User: How does a binder grip a patch of helices and loops that mixes charges, a few greasy side chains and exposed backbone, when every polar group it buries must give up water? The target is a carrier domain-containing protein from a Flavobacteriales bacterium, and the binder is a nanobody, numbered sequentially.

Target: MGIHSNKILIQTEIMTKEDFFNQVEELLELEGELETNADTSIEDILEIDSLGHITLISLIKDSFGVEIKAEDFSQFDTLEDIVSKIGEANFA

Starting nanobody: QVQLQESGGGLVQAGGSLRLSCAASGITFSDNNMAWYRQTPGKQRERIAIIYTNGKAYYVDSVKGRFTISRDDAKNTMYLQMNSLIPEDTAVYYCNLIYVLGGDPGDFWGRGTQVTVSS

The two are predicted to dock like this:
Amino acid sequence: MGIHSNKILIQTEIMTKEDFFNQVEELLELEGELETNADTSIEDILEIDSLGHITLISLIKDSFGVEIKAEDFSQFDTLEDIVSKIGEANFA
Amino acid sequence: QVQLQESGGGLVQAGGSLRLSCAASGITFSDNNMAWYRQTPGKQRERIAIIYTNGKAYYVDSVKGRFTISRDDAKNTMYLQMNSLIPEDTAVYYCNLIYVLGGDPGDFWGRGTQVTVSS
Repeated sequence: MGIHSNKILIQTEIMTKEDFFNQVEELLELEGELETNADTSIEDILEIDSLGHITLISLIKDSFGVEIKAEDFSQFDTLEDIVSKIGEANFA
Repeated sequence: QVQLQESGGGLVQAGGSLRLSCAASGITFSDNNMAWYRQTPGKQRERIAIIYTNGKAYYVDSVKGRFTISRDDAKNTMYLQMNSLIPEDTAVYYCNLIYVLGGDPGDFWGRGTQVTVSS
């Protein structure tokens, strides 16, 4: 297994929605499989990575200090629904 | 009822320092992200610093390197250490809860505390 080393910008600014979508794409390895933006289907993400909800919960807590429960994922249709659950005030 | 009270403002000469405090009652800080805002006459209120529950903190460019936000969840208090003050930092400073379990973030503001930096 090759680990692609990249120079992730150390975030010194509040994360934007686009920063969040880019992190989702990178961590769940969606590039080439699924366009990752506000309209991206949560169901489609989970078809690619069936444990993707665990990764998303961890990313959100690490990035915003916001706790999302696994049970909440039944409420989400798209990534924008997750952004709304996080709360827009937590983004740049 | 949630109440936020800022303190520590005042008049200071350019190059000086101040430490602002925000005390909360009616809510638990450890469950919430928090921010400092400031407002000058004729301008919209500006978020200048945010601190998340995980301890990560972020700043706008105009204060980065000079201001430090911190939290003491055991005391239900947030702080803003303001160093190397300049006249452009003159404003009313407000604390705000960004994320509130069971409530709307940012719905209520305290009275604010005036910071005046003389040249």

Advisor: It has to replace that water with hydrogen bonds of its own while fitting the surface. All structures and binding effects here are computational predictions, not experimental measurements. Each mutant is compared with the incumbent, the best design so far. Substitutions are always in the binder, and the residues they contact are the target's.

User: A57, in CDR2, has no steady target contact. In what direction, if any, would A57T move binding?

Advisor: Upward, as predicted, so this mutant becomes the incumbent. T57 only grazes the target's I14. Binder Y52 gains packing on I14, and binder Y58 trades Q11 and T12 for A92, while binder N54 loses a hydrogen bond to the K61 backbone. Threonine's branched side chain may steady the strand, but the contacts give no clear explanation.

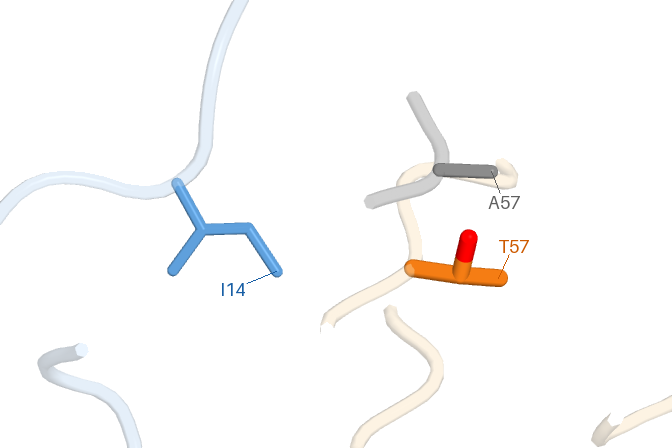
A57T beside target I14, with the old side chain gray, the new one orange and target residues blue. In every panel, a dashed line is a polar contact in that particular model; the description keeps to bonds found in a majority of the models.

User: N33, in CDR1, hydrogen-bonds to N90 and the F64 backbone. In CDR3, Y99 lies against V66 and bonds to the E67 backbone, and L101 leans on E67. Does the N33Q, Y99H, L101Y mutant bind less or more avidly?

Advisor: Far less avidly, by prediction, and no reliable complex emerges. Glutamine's extra carbon may carry the amide past its partners, though any of the three could be responsible.

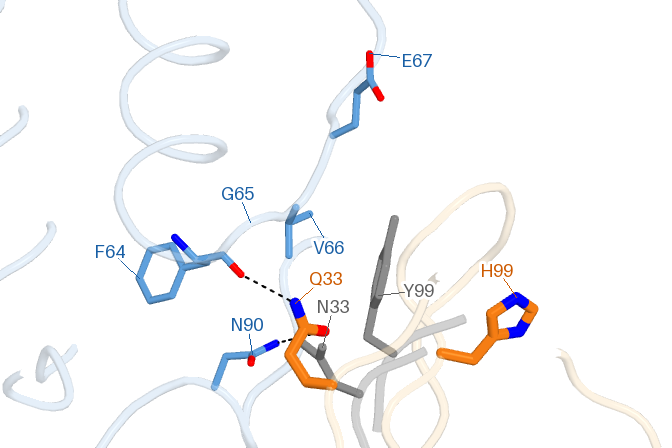
N33Q and Y99H with target F64, G65, V66, E67 and N90.

User: G103, in CDR3, makes no lasting contact. Good or bad for binding: G103L?

Advisor: Very bad, in the model, which cannot place the binder with confidence. Lost contacts cannot explain that. Perhaps the loop, with its present sequence, needs a bend that glycine makes easily.

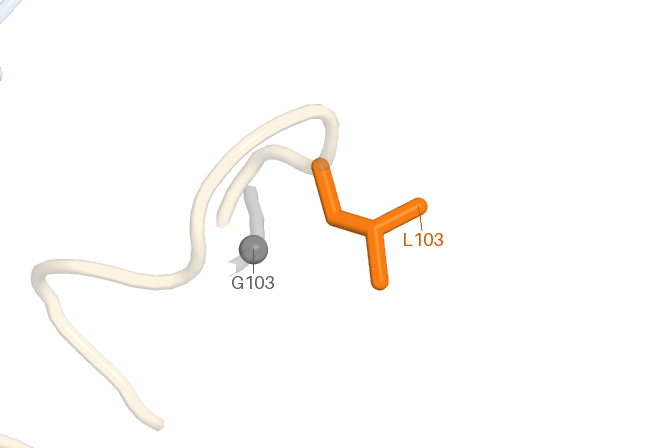
G103L overlaid on the incumbent's pose, with no target residue near enough to draw.

User: In CDR2, I50 rests on I14, and N54 brushes K61, D62 and G65. K56 packs against T12 and I14 and bonds to the backbone of D62 and S63. Would I50T, N54F and K56R be a gain or a loss?

Advisor: A large predicted loss, with no dependable binding mode. Threonine offers I14 less greasy surface, while phenylalanine and arginine may crowd the helix end around D62. Their effects cannot be separated.

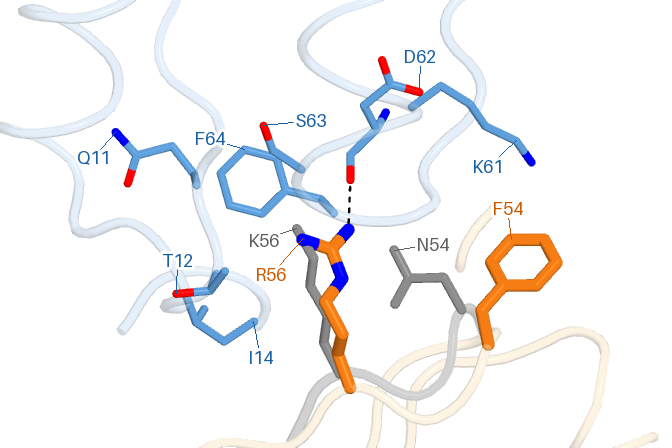
K56R and N54F with target Q11, T12, I14 and K61 through F64.

User: Y52, also in CDR2, packs against I14 and F64 and hydrogen-bonds to the N90 backbone. Which way would Y52K move binding?

Advisor: Sharply downward, the prediction says, leaving the docking uncertain. Tyrosine probably does two jobs, covering hydrophobic surface with its ring and reaching backbone with its hydroxyl. Lysine puts a flexible, charged chain in that place.

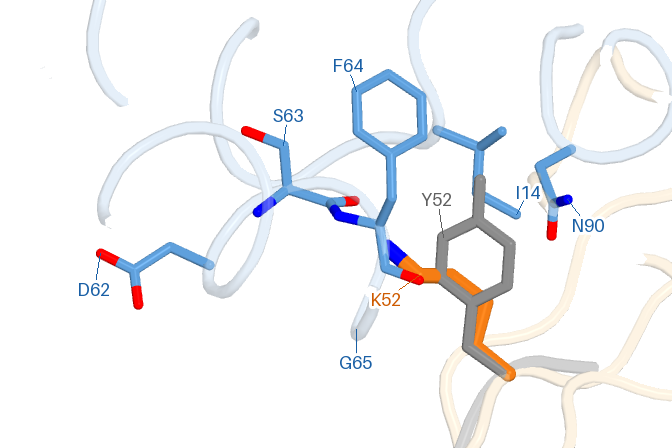
Y52K overlaid on the incumbent's pose, with target I14, D62 through G65 and N90.

User: Y58, in CDR2, lies on I14 and A92, while V100 and D107 in CDR3 have no steady partners. Does the Y58F, V100T, D107E mutant bind less or more avidly than the incumbent?

Advisor: More avidly, as modelled, and all three carry forward. The pose shifts: F58 lies along Q11 through I14, T100 meets V66, and E107 reaches A89. Binder N54 regains its bond to K61 and packs on G65, and binder K56 bonds to Q11. Binder Y52 leaves I14, Y99 leaves V66, and I98 loses a backbone bond to N90. Dropping the hydroxyl may make the ring easier to bury, but no substitution can claim sole credit.

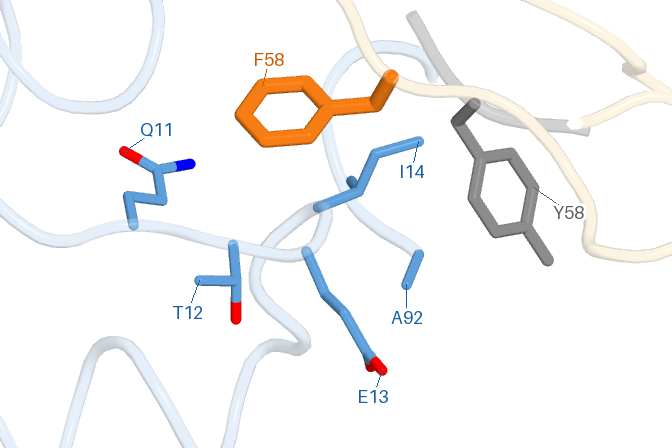
Y58F with target Q11 through I14 and A92.

User: N33 still bonds to F64 and N90, F58 covers Q11 through I14, and E107 rests on A89. Good or bad: N33T, F58H and E107S?

Advisor: Very bad, as computed, with no trustworthy arrangement of the pair. Threonine may fail to bridge asparagine's partners, histidine is a more polar cover for I14, and serine may fall short of A89.

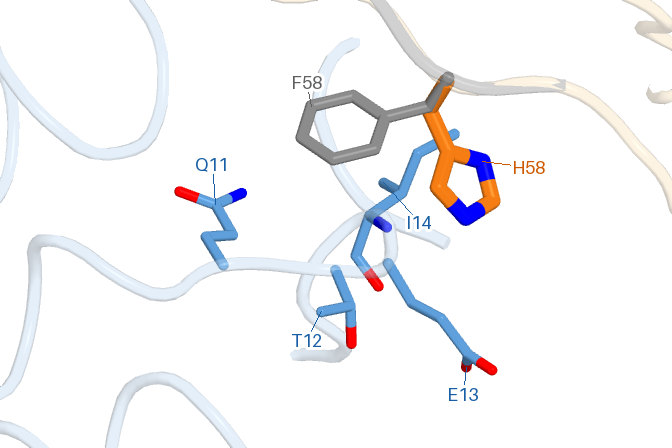
F58H overlaid on the incumbent's pose, with target Q11 through I14.

User: Would N33H alone, at that same link to F64 and N90, be a gain or a loss?

Advisor: A heavy predicted loss, and the binder's position becomes unclear. Histidine can also donate and accept hydrogen bonds, so the likely requirement is the particular size and geometry of asparagine's amide.

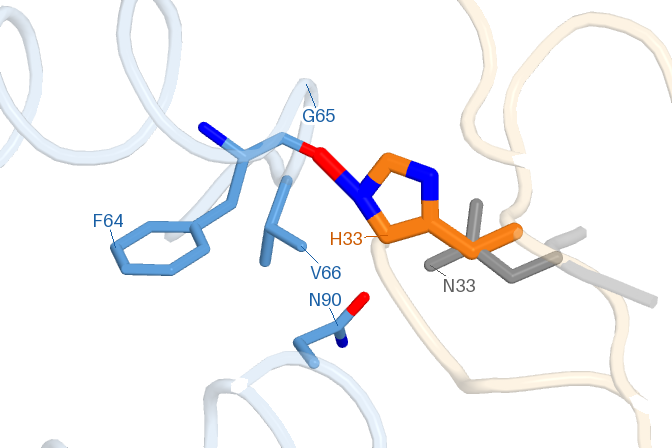
N33H with target F64, G65, V66 and N90.

User: Y52 now packs on S63 and F64 and bonds to N90, and T53 bonds to the G65 backbone. K56 bonds to Q11 and the D62 backbone and forms a salt bridge with D62, while F58 lines Q11 through I14. Where would Y52K, T53P, K56S and F58Y move binding?

Advisor: Far downward, by prediction, with no settled complex. Y52K was already damaging alone and may suffice here. Proline also has no hydrogen-bond donor, and serine cannot form the salt bridge.

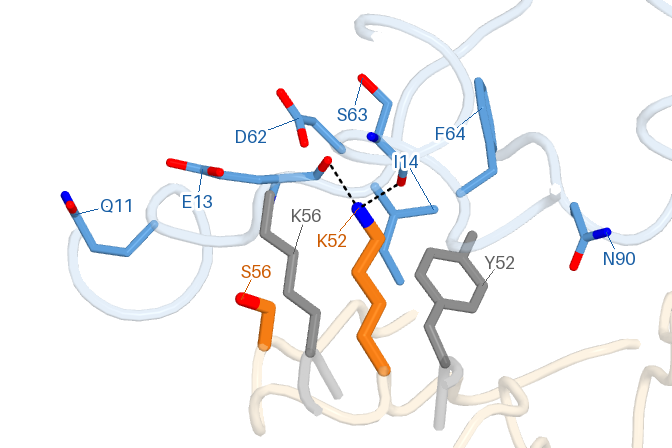
Y52K and K56S with target Q11, E13, I14, D62 through F64 and N90.

User: N33 and Y52 both engage F64 and N90, while N54 bonds to the backbone of K61 and D62 and sits against G65. Does the N33S, Y52L, N54T mutant bind less or more avidly?

Advisor: Much less avidly, in the model, and it docks differently. S33 skims the target's S58, L52 skims the target's I54 and S58, and T54 has no steady partner. Losing so many hydrogen bonds together probably releases the binder from its original position.

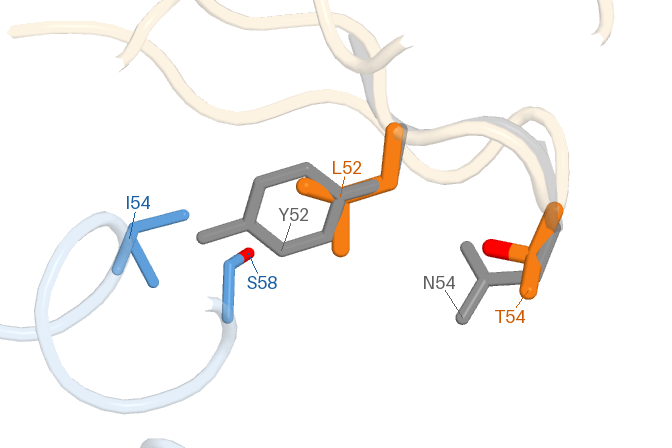
Y52L and N54T with target I54 and S58, the incumbent overlaid on the mutant's pose.

User: Y52 lies on S63 and F64, K56 pairs with D62, F58 covers I14 and its neighbours, and E107 meets A89. Good or bad: Y52H, K56Y, F58A and E107I?

Advisor: Very bad, the prediction says, with no credible docking. Histidine lacks tyrosine's reach, tyrosine lacks lysine's charge, and alanine leaves little to pack with. Any of these could contribute.

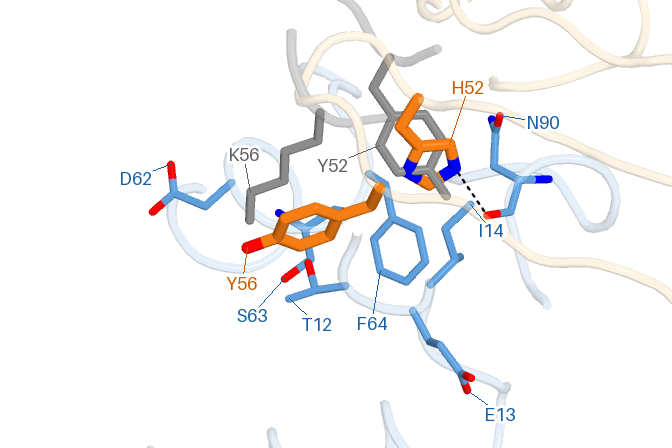
Y52H and K56Y with target T12 through I14, D62 through F64 and N90.

User: N54 holds the K61 and D62 backbone, F58 spans Q11 through I14, and I98, in CDR3, packs against A89 and N90. Would N54H, F58R and I98V be a gain or a loss?

Advisor: A large computed loss, and the pose is unresolved. Although the target's E13 is acidic, arginine may be a poor replacement for a ring against I14. The bulkier H54 and shorter V98 are suspects too.

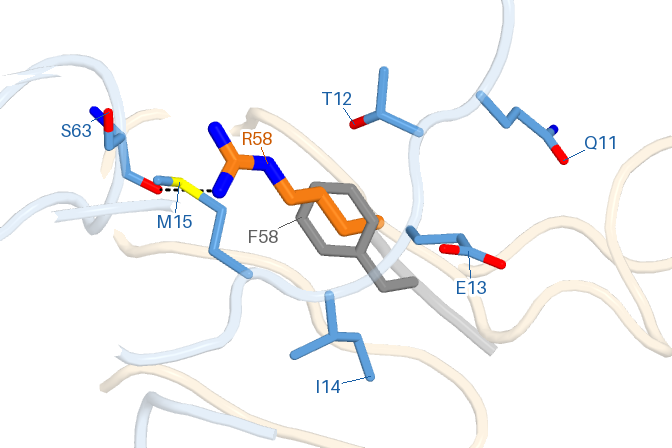
F58R with target Q11 through M15 and S63.

User: Y52 packs on S63 and F64 and bonds to the N90 backbone, I98 meets A89 and N90, and T100 touches V66. In what direction would Y52F, I98V and T100E move binding?

Advisor: Steeply downward, as predicted, without a convincing complex. Phenylalanine keeps the ring but lacks the hydroxyl, which suggests that the bond to N90 matters. However, trimming I98 or setting a charge beside V66 could also explain it.

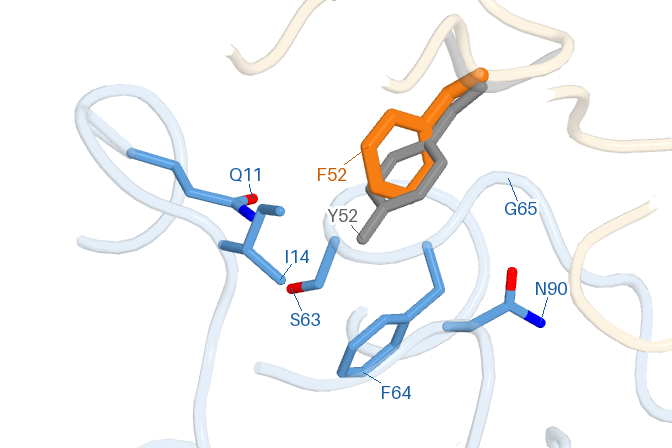
Y52F overlaid on the incumbent's pose, with target Q11, I14, S63 through G65 and N90.

User: I50 rests on I14, T100 on V66, and P105, in CDR3, on S84 through G87. Does the I50T, T100N, P105N mutant bind less or more avidly?

Advisor: Far less avidly, by prediction. T50 only brushes A89, N100 stays against V66, and N105 finds no steady partner. Binder Y52 trades S63 for packing on I14 and N90, K56 trades its Q11 bond for packing on I14, and N54 loses its K61 bond. Three more polar side chains seem to surrender packing without earning hydrogen bonds.

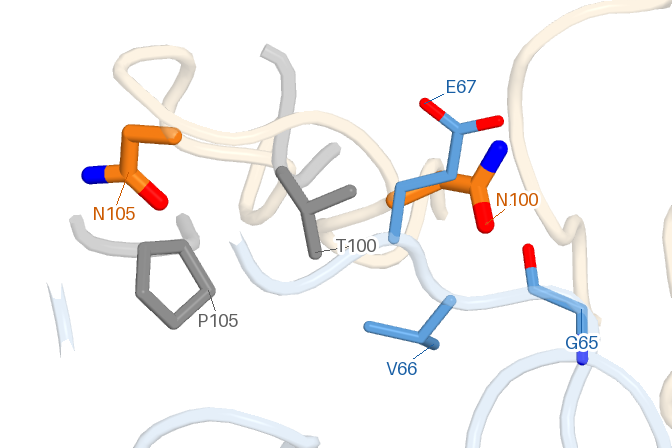
P105N and T100N with target G65, V66 and E67, the incumbent overlaid on the mutant's pose.

User: Y52 sits on S63 and F64, N54 bonds to K61 and D62, and I98 lies against A89 and N90. Good or bad: Y52D, N54R and I98M?

Advisor: Very bad, as modelled, with the binder's placement in doubt. Aspartate removes the ring and brings negative charge near the target's D62. Arginine may be too long for asparagine's backbone bonds, and methionine changes the packing shape.

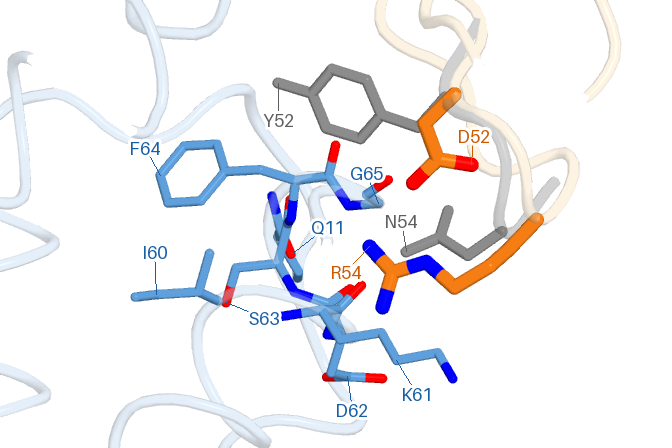
N54R and Y52D overlaid on the incumbent's pose, with target Q11 and I60 through G65.

User: F58 lies along Q11 through I14, T100 contacts V66, and G103 now grazes K85. Would F58R, T100V and G103D be a gain or a loss?

Advisor: A major predicted loss, with no reliable pose. Both mutants carrying F58R fare badly, which casts suspicion on it, though neither isolates it. Any attraction between D103 and the target's K85 is apparently not enough.

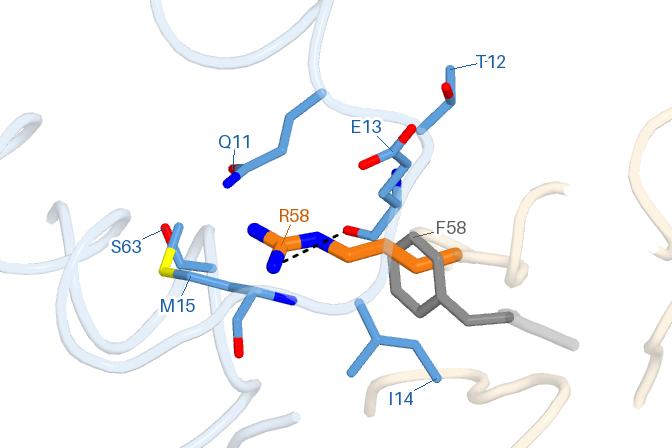
F58R with target Q11 through M15 and S63.

User: In CDR3, L101 and G106 have no steady partners, G103 grazes K85, and P105 packs along S84 through G87. Which way would L101G, G103L, P105N and G106E move binding?

Advisor: Upward, by prediction, and this mutant replaces the incumbent. N105 hydrogen-bonds to the backbone of S84 and K85, and the binder's T100 and G102 gain backbone bonds to K85. L103 only skims K85, G101 and E106 make no steady contact, and binder I50 leaves I14. G103L and P105N each appeared in much poorer mutants, so context seems decisive. Perhaps the new glycine restores the flexibility that leucine removes, letting the loop settle against this helix.

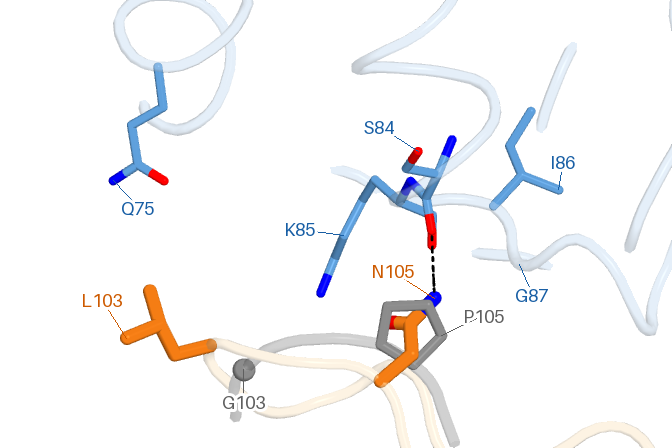
P105N and G103L with target Q75 and S84 through G87.

User: Which design is best overall, and what does this target want?

Advisor: The best combines A57T, Y58F, V100T, D107E, L101G, G103L, P105N and G106E. It is predicted to bind far better than the start, with a confidently modelled interface.

Final nanobody: QVQLQESGGGLVQAGGSLRLSCAASGITFSDNNMAWYRQTPGKQRERIAIIYTNGKTFYVDSVKGRFTISRDDAKNTMYLQMNSLIPEDTAVYYCNLIYTGGLDNEEFWGRGTQVTVSS

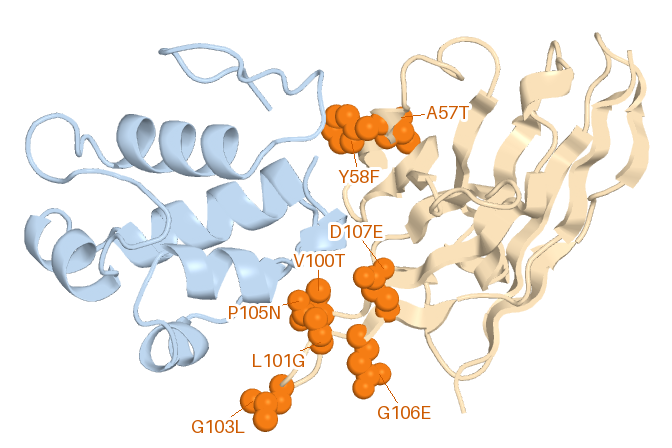
The final complex, target pale blue and binder pale orange, with side chains that differ from the start as orange spheres.

The predictions favor a binder that hydrogen-bonds to exposed target backbone. Single substitutions argue most directly for asparagine at binder position 33 and tyrosine at 52, both engaging the target's F64 and N90. The models also keep small polar side chains at 53 and 54 for the backbone of G65, K61 and D62, and lysine at 56 for Q11 and D62. In the framework, binder R47 bonds to the backbone of A89 and F91, and binder K64 pairs with E13.

For packing, they favor phenylalanine at binder position 58 along Q11 through I14, isoleucine at 98 against A89 and N90, and threonine at 100 on V66, with threonine at 57 in support. CDR3 does best when shaped so that its backbone and N105 bond to the target at S84 and K85.

They disfavor replacing binder N33 or Y52 and, less certainly because those substitutions came in groups, adding bulk at 54, removing the charge at 56, or putting small or polar side chains at 58. The CDR3 substitutions are favored as a set, and should not be assumed to help separately.